Target: Type II toxin-antitoxin system VapC family toxin, from Acidobacteriota (the sequence may be one domain of it): MKFLVDTHVFLWAILTPERFTDRVRDIFLDKRVELVVSIATPWEIAIKTGIGKLKNGAVILNAFESRLASGGYSLLGLSVEHAIASGLLPRHHKDPFDRLLIAQALDLNVPILSSDDVFDRYGVARIW

Starting binder, a 91-residue minibinder: MKKLSKKEKKKEEKINQIKEKALVWFLDEFEKNKGNLSKEDLIIFLNILKIQGLLDDKEYKKFKKRIEKAKNKKEASKVLEEAIKFAEKQL

Computed backbone of the complex, before any changes:
């Protein structure tokens, strides 16, 4: 079963998994689960690192794709269809990274692991 | 140390399993570049161990000072290896 992971949940898995619910922890530890990281995540981390809001970002980003694979994650790239769909979403939410995640989750028909209820407004299945 | 309930022990075990997987994430980078990482990069790795709660503030400052005082990247890397072994004992 596939789950898309939002940027905060990805970072919390690395740094502070104490923030997870028991449900999310069980999903992360289930060997049958495929955890999917969008290209939106390293992009958002890179921006936050560049503006000084994430001091550990450089280490997290280094060799990101190969380390992601080693960690048992899969990487979801950006398609033209996802880019267009994200731009055309209803204007309930402005954050371009969240909008891309929403478009990708809807296209793939997969739930997202996120504590943010904004995904509910777009009909994305959200697990927390 | 106080006794943890069965529920609290199970939760702690799950948290530690996730943290252990996250350490593998960082160990791959460290091992690929062993001896070639800058002191700045080594201190960033050390800070991640602190954020995970695997080093307290006193331990972090002690290891950081040893990295800063190391004569070369190879010696600095050995200090981080010690910090990683210390952190692994917490799991």
């Amino acid at each position: 079963m596939k789950f898309l992971v939002d940027t905060h949940v990805f970072l919390w898995a690395i740094l502070t998994p104490e923030r997870f619910t028991d449900r999310v922890r069980d999903i992360f530890l289930d060997k049958r689960v495929e955890l999917v990281v969008s290209i939106a995540t390293p992009w958002e981390i890179a921006i936050k690192t560049g503006i000084g809001k994430l001091k550990n970002g450089a280490v997290i980003l280094n060799a990101f794709e190969s380390r992601l694979a080693s960690g048992g994650y899969s990487l979801l790239g950006l398609s033209v269809e996802h880019a267009i769909a994200s731009g055309l979403l209803p204007r309930h939410h402005k954050d371009p990274f969240d909008r891309l995640l929403i478009a990708q989750a809807l296209d793939l028909n997969v739930p997202i692991l996120s504590s943010d209820d904004v995904f509910d407004r777009y009909g994305v299945a959200r697990i927390w | 140390m106080k006794k943890l309930s069965k529920k609290e022990k199970k939760k702690e075990e799950k948290i530690n399993q996730i943290k252990e997987k996250a350490l593998v994430w960082f160990l791959d980078e460290f091992e690929k570049n062993k001896g070639n990482l800058s002191k700045e990069d080594l201190i960033i790795f050390l800070n991640i161990l602190k954020i995970q709660g695997l080093l307290d503030d006193k331990e972090y400052k002690k290891f950081k000072k040893r990295i800063e005082k190391a004569k070369n990247k190879k010696e600095a890397s050995k200090v981080l290896e010690e910090a990683i072994k210390f952190a692994e004992k917490q799991l």

Both the structures and the verdicts on binding in these notes are computed; none of them has been measured.

## Round 1: Q52E

The mutation is Q52E, on the binder's helix 2. Gln52 packs on the target's Leu15, and its side chain hydrogen-bonds to the backbone of the target's Ile14. Q52E is predicted to diminish binding by a wide margin, so the starting design remains the best design so far. The model finds no settled position for the variant, and the new contacts of Glu52 can't be read. A likely reason is that Glu brings a negative charge to a spot beside greasy Leu15.

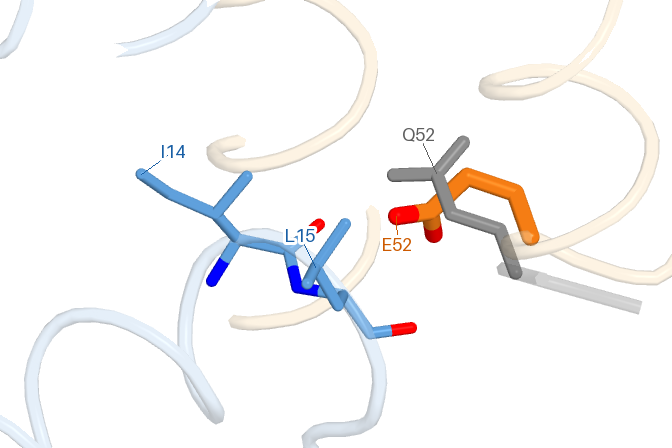
Q52E, with the old side chain in gray, the new one in orange and the target's Ile14 and Leu15 in blue, laid onto the earlier design's pose. Throughout, dashed lines are the polar contacts of just the one model drawn; only those that persist from model to model count as bonds in the text.

## Round 2: K11D/F45Y

Two mutations come together. On helix 1, Lys11 packs on the target's Arg25, a residue of the same charge. On helix 2, Phe45 packs on the target's Val59. The pair is predicted to bind better, and K11D/F45Y becomes the best design so far. Asp11 now lies near the target's Asp22, again like beside like, while Tyr45 keeps its packing on Val59. The binder's Lys14 also gains a salt bridge with Asp22, adding to the one it has with Asp26. Removing the repulsion between Lys11 and Arg25 may help, but this round can't separate the two mutations.

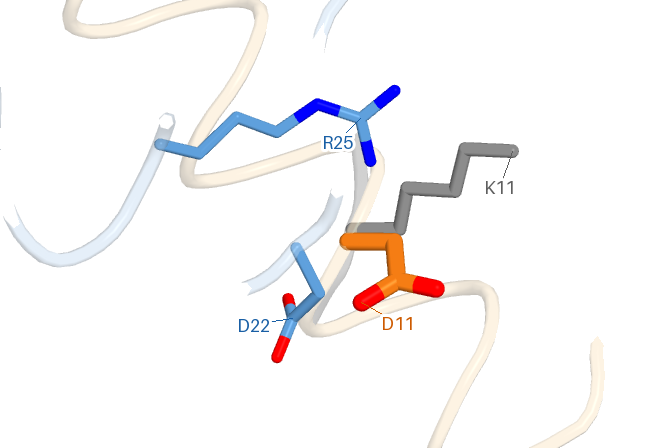
K11D on helix 1, with the target's Asp22 and Arg25.

## Round 3: K14F/K19M/F26L/Y45F

Three of these four mutations are on helix 1. Lys14 forms salt bridges with the target's Asp22 and Asp26 and packs on Arg25 and Leu29. Lys19 packs on Pro17 and pairs with Glu18. Phe26 packs on Ile14, Leu15, Val59 and Ile60. On helix 2, Tyr45 packs on Val59. Predicted affinity is much lower, and the set is dropped. No dependable placement emerges, so there are no new contacts to describe. Phe14 and Met19 remove two positive charges that face acidic target residues, which probably hurts, though the four changes share the blame.

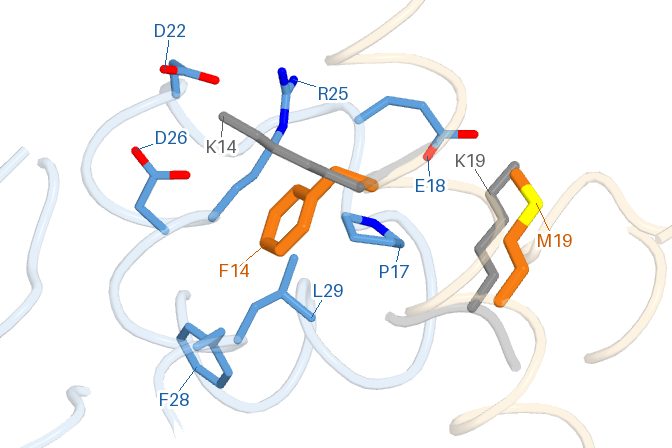
K14F and K19M laid onto the earlier design's pose, near the target's Pro17, Glu18, Asp22, Arg25, Asp26, Phe28 and Leu29.

## Round 4: F26H/I51T

Phe26, on helix 1, packs on the target's Ile14, Leu15, Val59 and Ile60. Ile51, on helix 2, packs on Leu15. With both replaced, predicted affinity is essentially unchanged, and the best design so far stays as it is. His26 packs only on Ile14, but its side chain hydrogen-bonds to that residue's backbone. Thr51 still packs on Leu15. Elsewhere, the binder's Ile18 reaches Phe28, and Gln52 loses its hydrogen bond to the backbone of Ile14. The polar contact of His26 may offset the greasy packing it gives up.

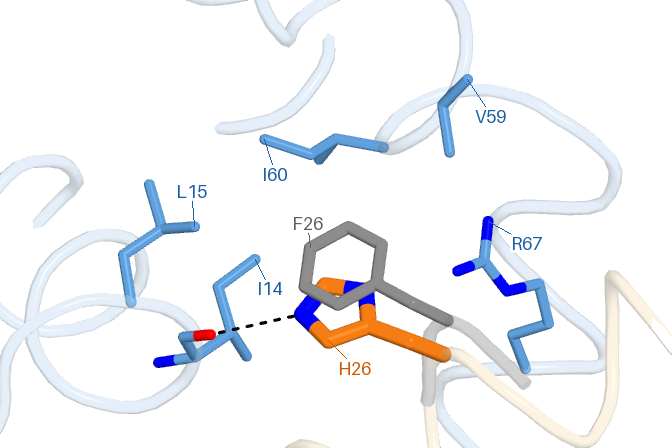
F26H on helix 1, with the target's Ile14, Leu15, Val59, Ile60 and Arg67.

## Round 5: I18L/I44Q/N47D/Q52L

On helix 1, Ile18 packs on the target's Ala13, Pro17, Phe20, Arg25 and Leu29. The other three mutations are on helix 2. Ile44 packs on Asn56 and Val59, Asn47 has no steady contact with the target, and Gln52 packs on Leu15 and hydrogen-bonds through its side chain to the backbone of Ile14.

The combination is favored by the calculation and becomes the best design so far. Leu18 keeps Pro17, Arg25 and Leu29. Gln44 keeps Val59, Asp47 gains a hydrogen bond to Asn56, and Leu52 keeps its packing on Leu15. Some contacts disappear: Lys19 loses its salt bridge with Glu18, and Ile48 no longer packs on Val59. Leu52 is a natural greasy partner for Leu15, which may contribute, but no single mutation can be given the credit.

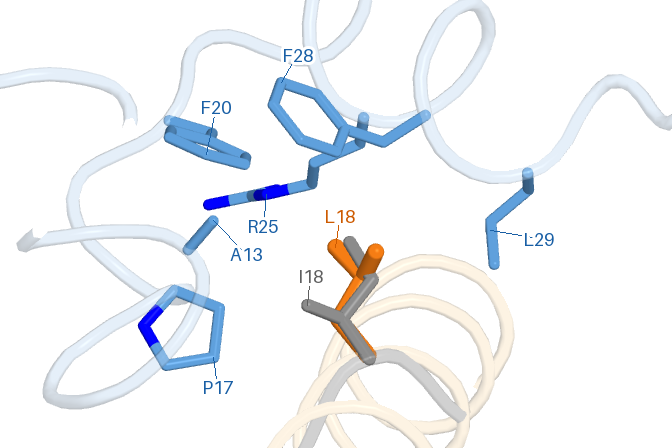
I18L on helix 1, with the target's Ala13, Pro17, Phe20, Arg25, Phe28 and Leu29.

## Round 6: I15D

A single mutation on helix 1 replaces Ile15, which packs on the target's Glu18 and Arg25. I15D is predicted to bind worse and isn't kept. Asp15 does form a salt bridge with Arg25, and so does the binder's Asp11. Lys7 pairs with Asp22, but Lys14 loses its own bridge to Asp22 and ends up near Arg25, like charge beside like. The new salt bridge apparently doesn't repay the lost greasy packing, perhaps because Asp15 also faces the negative charge of Glu18.

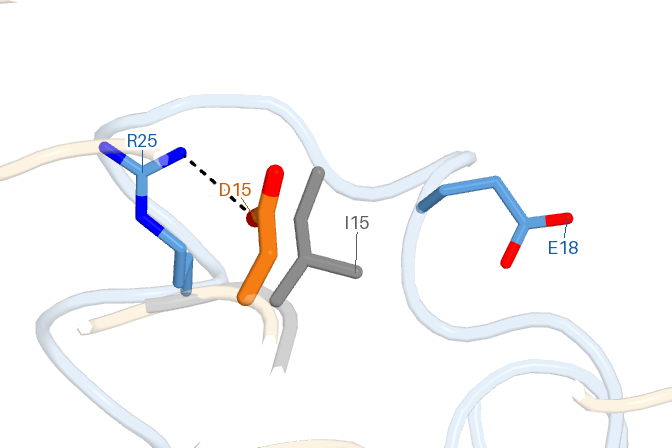
I15D on helix 1, with the target's Glu18 and Arg25.

## Round 7: Q17R/K19Q/D47E/L52M

Gln17, on helix 1, makes only light contact with the target's Leu29, and Lys19 packs on Pro17. On helix 2, Asp47 hydrogen-bonds to Asn56 and Leu52 packs on Leu15. The four mutations together are strongly disfavored by the calculation, and none is carried forward.

The new contacts look respectable. Arg17 packs on Leu29, Gln19 stays on Pro17, and Met52 stays on Leu15. Glu47 gives up Asn56 but packs on Lys55 and forms a salt bridge with it, while Ile48 reaches Leu15. Nothing in these contacts explains so large a drop.

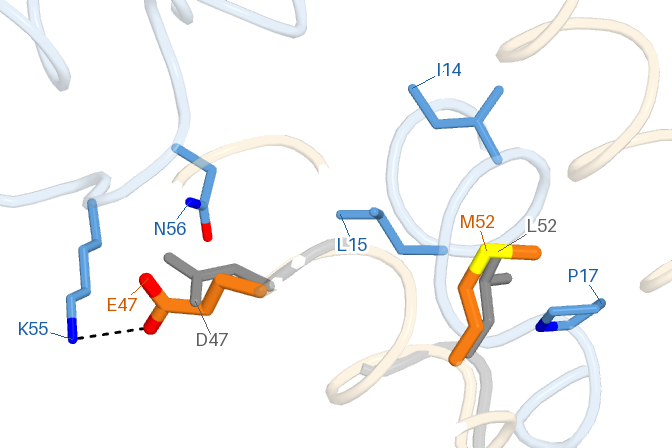
D47E and L52M on helix 2, with the target's Ile14, Leu15, Pro17, Lys55 and Asn56.

## Round 8: K14R/K21V/Q44E/I48L

On helix 1, Lys14 forms salt bridges with the target's Asp22 and Asp26 and packs on Leu29, while Lys21 lightly touches Phe28, Leu29 and Gly71. On helix 2, Gln44 packs on Val59 and Ile48 on Asn56. The set is predicted to bind far worse, and the best design so far is unchanged. The model is too unsure of the arrangement to show new contacts. Arg14 keeps the positive charge, so charge loss at that position can't be the cause. Glu44 would put a charge near greasy Val59, one possible contributor among four.

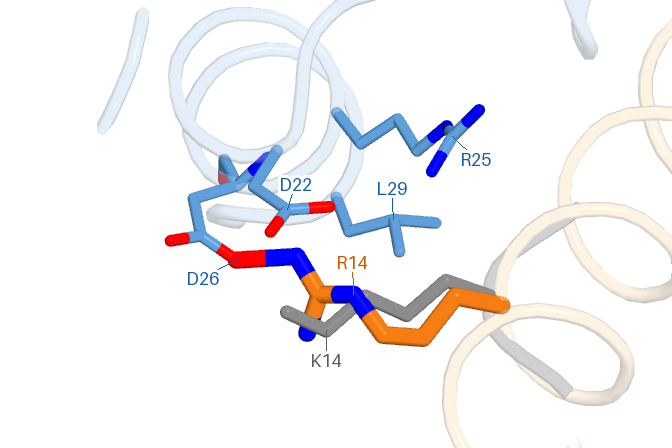
K14R on helix 1, with the target's Asp22, Arg25, Asp26 and Leu29.

## Round 9: W25F

Trp25, on helix 1, packs on the target's Phe10, Ile14, Phe64, Arg67 and Leu68, and its backbone hydrogen-bonds to Arg67. W25F, made alone, is predicted to boost binding and becomes the best design so far.

Phe25 keeps Phe10, Ile14, Arg67 and Leu68, gains Ile60 and loses Phe64. The backbone hydrogen bond to Arg67 now comes from the neighboring Phe26. Gln17 packs on Leu29, and Asp28 hydrogen-bonds to Ser70. On the debit side, Lys14 loses its salt bridge with Asp22, and Glu29 loses its hydrogen bond and packing with Asn62. The smaller aromatic ring probably fits this greasy patch with less crowding.

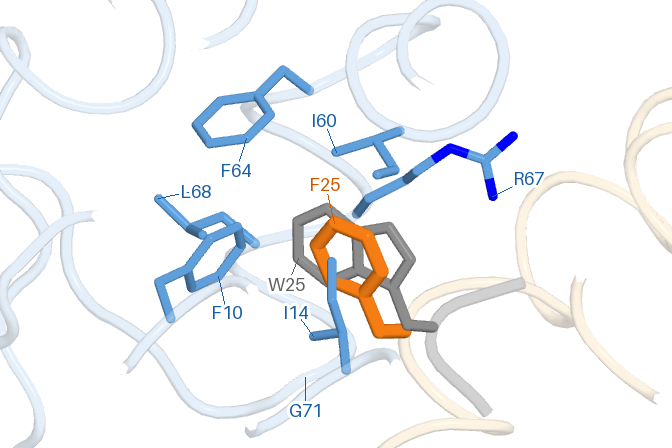
W25F on helix 1, with the target's Phe10, Ile14, Ile60, Phe64, Arg67, Leu68 and Gly71.

## Round 10: K14P/F25H/Y45R/I51V

Lys14 pairs with the target's Asp26 and packs on Leu29. Phe25 packs on Phe10, Ile14, Ile60, Arg67 and Leu68. On helix 2, Tyr45 packs on Val59 and hydrogen-bonds to Arg67, and Ile51 packs on Leu15. Changing all four is predicted to diminish binding severely, and the best design so far holds. No trustworthy pose comes out. Proline within helix 1 is a likely culprit because it tends to break helices, but the other three mutations aren't cleared.

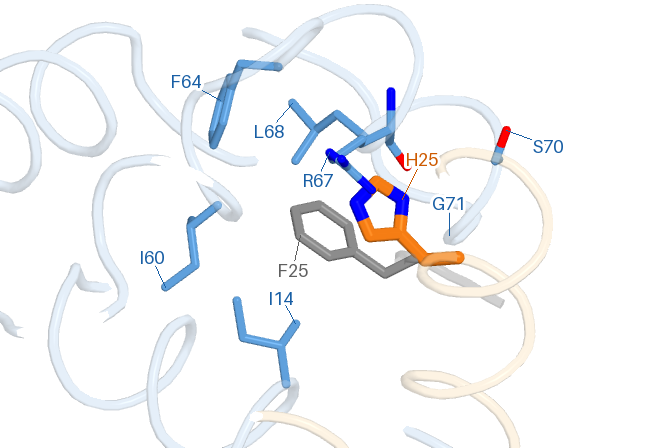
F25H laid onto the earlier design's pose, near the target's Ile14, Ile60, Phe64, Arg67, Leu68, Ser70 and Gly71.

## Round 11: F26H

This time F26H is made alone. Phe26 packs on the target's Ile14, Leu15 and Ile60, and its backbone hydrogen-bonds to Arg67. The calculation sees practically no difference, and the mutation isn't adopted. His26 keeps the backbone hydrogen bond and the packing on Ile14, and its side chain adds a hydrogen bond to the backbone of Ile14. Glu29 moves from Ala63 to Asn62, Tyr45 loses its hydrogen bond to Arg67, and Ile48 loses Val59. As in round 4, a polar gain seems to balance a greasy loss.

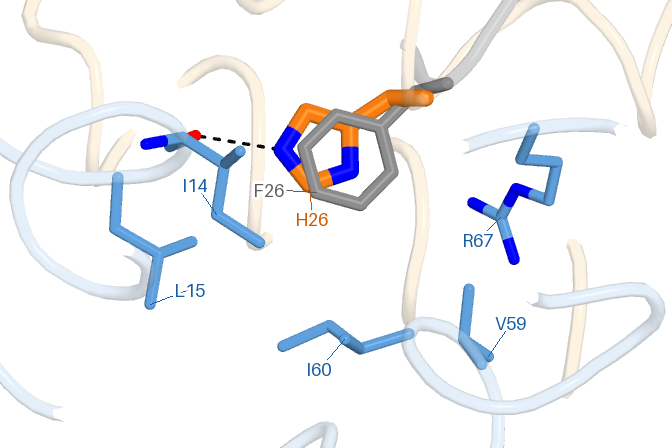
F26H on helix 1, with the target's Ile14, Leu15, Val59, Ile60 and Arg67.

## Round 12: K21R/V24A

Both mutations are on helix 1. Lys21 hydrogen-bonds through its side chain to the backbone of the target's Gly71, and Val24 packs on Ser70. Predicted affinity stays about level, so the best design so far is retained. Arg21 hydrogen-bonds to the backbone of Phe28, Gly71 and Gly72, while Ala24 only grazes Ser70. The added hydrogen bonds may compensate for the smaller side chain at 24.

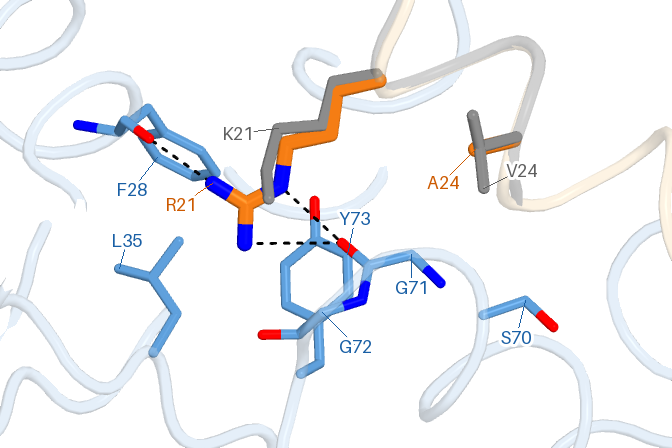
K21R and V24A on helix 1, with the target's Phe28, Leu35, Ser70, Gly71, Gly72 and Tyr73.

## Round 13: I15R/F25Q

Ile15 packs on the target's Glu18 and Arg25; Phe25 packs on Phe10, Ile14, Ile60, Arg67 and Leu68. Replacing both is predicted to bind far worse, and neither mutation is kept. The modelled complex never settles, leaving no new contacts to compare. Gln25 would put a polar, non-aromatic side chain into a largely greasy patch, a plausible cause, although Arg15 may matter too.

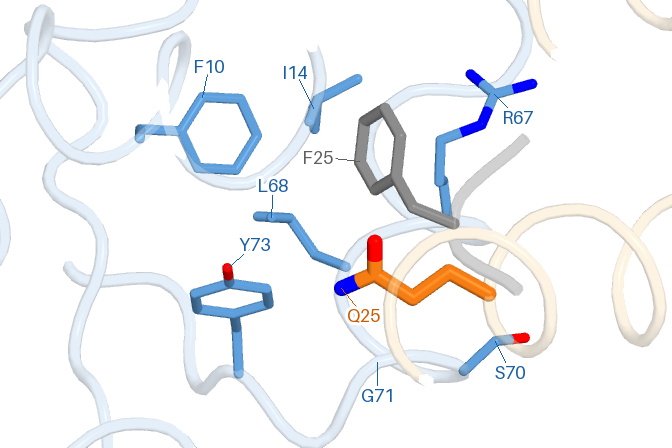
F25Q on helix 1, with the target's Phe10, Ile14, Arg67, Leu68, Ser70, Gly71 and Tyr73.

## Round 14: D11E/K21R/E29H/L52A

On helix 1, Asp11 lies near the target's Asp22, Lys21 hydrogen-bonds to the backbone of Gly71, and Glu29 packs on Ala63 and Arg67 and hydrogen-bonds to Ser66. On helix 2, Leu52 packs on Leu15. Predicted affinity is far lower with all four changed, and the set is rejected.

Glu11 packs on Arg25 and forms a salt bridge with it, and Arg21 hydrogen-bonds to the backbone of Phe28 and Gly71. His29 packs on Asn62, Ala63 and Arg67 but loses Ser66. Ala52 hardly meets Leu15. Lys14 and Lys19 gain salt bridges with Asp22 and Glu18, and Ile48 reaches Leu15. Against that, Gln17 loses Leu29, Phe26 loses its backbone hydrogen bond to Arg67, and Lys32 loses one to Ser66. Ala52 is probably too small to fill the place of Leu52, but its share of the drop is unknown.

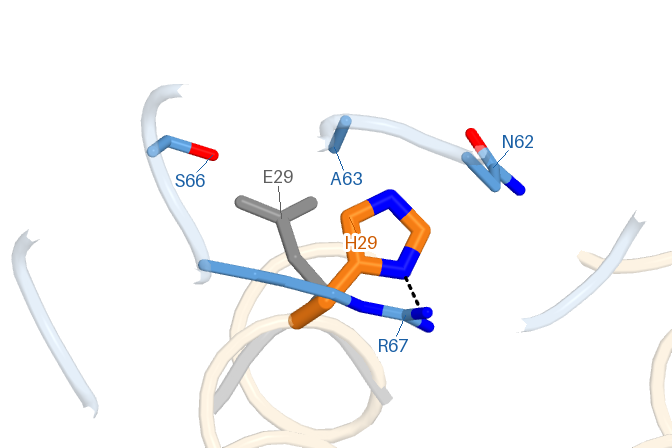
E29H on helix 1, with the target's Asn62, Ala63, Ser66 and Arg67.

## Round 15: K21L/F25Y/E29D/L52F

Lys21 hydrogen-bonds to the backbone of the target's Gly71. Phe25 packs on Phe10, Ile14, Ile60, Arg67 and Leu68. Glu29 packs on Ala63 and Arg67 and hydrogen-bonds to Ser66, and Leu52 packs on Leu15. The four mutations are heavily disfavored by the calculation, so all are discarded. The model commits to no arrangement. Leu21 can't make the side-chain hydrogen bond that Lys21 makes, which may be part of the problem; the rest can't be untangled.

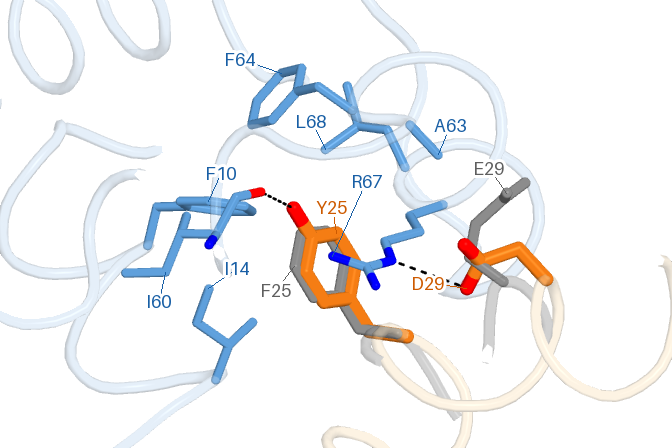
F25Y and E29D on helix 1, with the target's Phe10, Ile14, Ile60, Ala63, Phe64, Arg67 and Leu68.

## Round 16: F26P

Phe26 packs on the target's Ile14, Leu15 and Ile60, and its backbone hydrogen-bonds to Arg67. F26P, a lone mutation, is predicted to diminish binding drastically, and the best design so far stands. No reliable pose is found for Pro26. Since histidine is tolerated here, losing some greasy packing isn't enough to explain the fall; proline's habit of disrupting helices is the likelier reason.

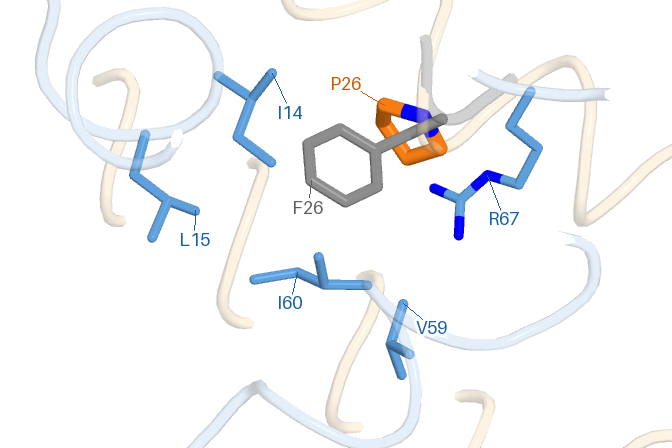
F26P on helix 1, with the target's Ile14, Leu15, Val59, Ile60 and Arg67.

## Round 17: K3N/F26H

Lys3 is in a loop and has no steady contact with the target. Phe26 packs on Ile14, Leu15 and Ile60, with its backbone hydrogen-bonded to Arg67. The double mutant is predicted to bind about as well as the best design so far, which isn't replaced. Asn3 also stays clear of the target. His26 again packs on Ile14, hydrogen-bonds through its side chain to that residue's backbone, and keeps the backbone bond to Arg67. Leu18 gains Phe20, Asp28 packs on Arg67, and Glu29 hydrogen-bonds to Asn62, while Tyr45 loses Arg67 and Ile48 loses Val59. A change so far from the interface would be expected to matter little.

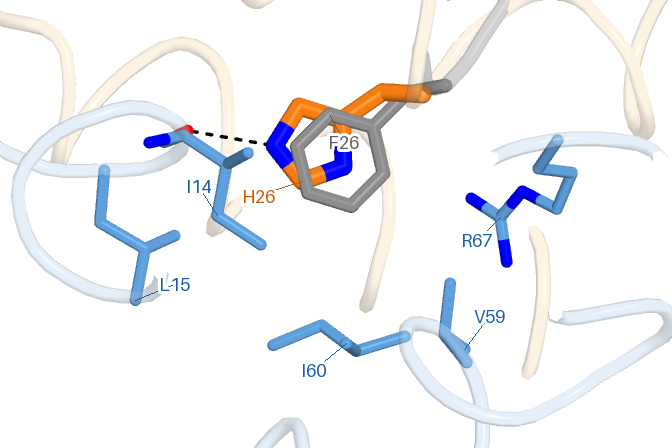
F26H on helix 1, in the double mutant with K3N, with the target's Ile14, Leu15, Val59, Ile60 and Arg67.

## Round 18: Y45W

Tyr45, on helix 2, packs on the target's Val59 and hydrogen-bonds to Arg67. Y45W, made alone, is predicted to bind much worse and isn't carried forward. Trp45 still packs on Val59 but loses the hydrogen bond. Lys14 regains Asp22, and Glu29 trades Ala63 for Asn62, yet Phe25 loses Ile60 and Phe26 loses its backbone bond to Arg67. The F26H variants also lose the Tyr45 hydrogen bond without a predicted penalty, so the bulk of tryptophan is the likelier problem.

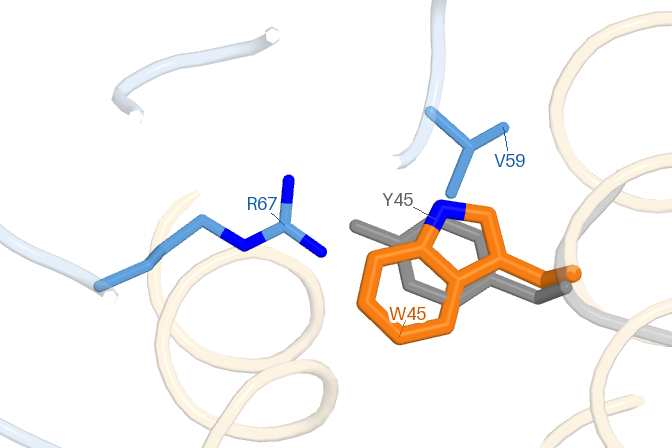
Y45W on helix 2, with the target's Val59 and Arg67.

## The best design overall

The best design is the one from round 9, which carries K11D/I18L/W25F/I44Q/F45Y/N47D/Q52L relative to the start and is predicted to bind far better than it: MKKLSKKEKKDEEKINQLKEKALVFFLDEFEKNKGNLSKEDLIQYLDILKILGLLDDKEYKKFKKRIEKAKNKKEASKVLEEAIKFAEKQL

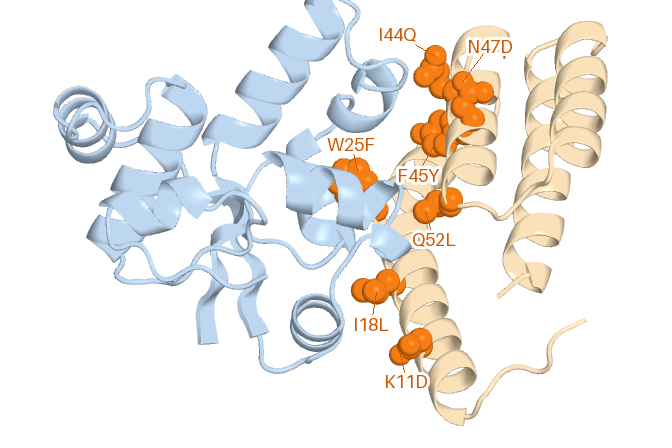
The whole final complex, with the target in pale blue, the binder in pale orange and the side chains that differ from the start as orange spheres.

## What this target wants from a binder

The predictions favor a greasy, aromatic center on helix 1. At position 25, phenylalanine is preferred to tryptophan against the target's Phe10, Ile14, Ile60 and Leu68; His, Gln and Tyr appear only in sets that fail. Position 26 accepts Phe or His, but not Pro. Position 15 favors greasy Ile over Asp, even though Asp finds a salt bridge with Arg25.

Around that center, charge and polarity have their place. Lys14 faces the target's acidic Asp22 and Asp26, and every set that replaces it fails, though never in isolation. At position 21, Lys or Arg can hydrogen-bond to the target's backbone near Gly71, while Val and Leu occur only in failing sets.

On helix 2, position 45 favors Tyr against Val59 and Arg67, and Trp is a poor substitute. At position 52, Leu suits the target's Leu15 and belongs to a winning set. Glu fails there alone; Met, Ala and Phe fail only in company, so their own effects remain open.

The predictions therefore advise against proline within helix 1, a negative charge beside Leu15, and extra bulk at position 45. They also caution against judging a design by its salt bridges alone: several variants gain them and are still predicted to bind worse.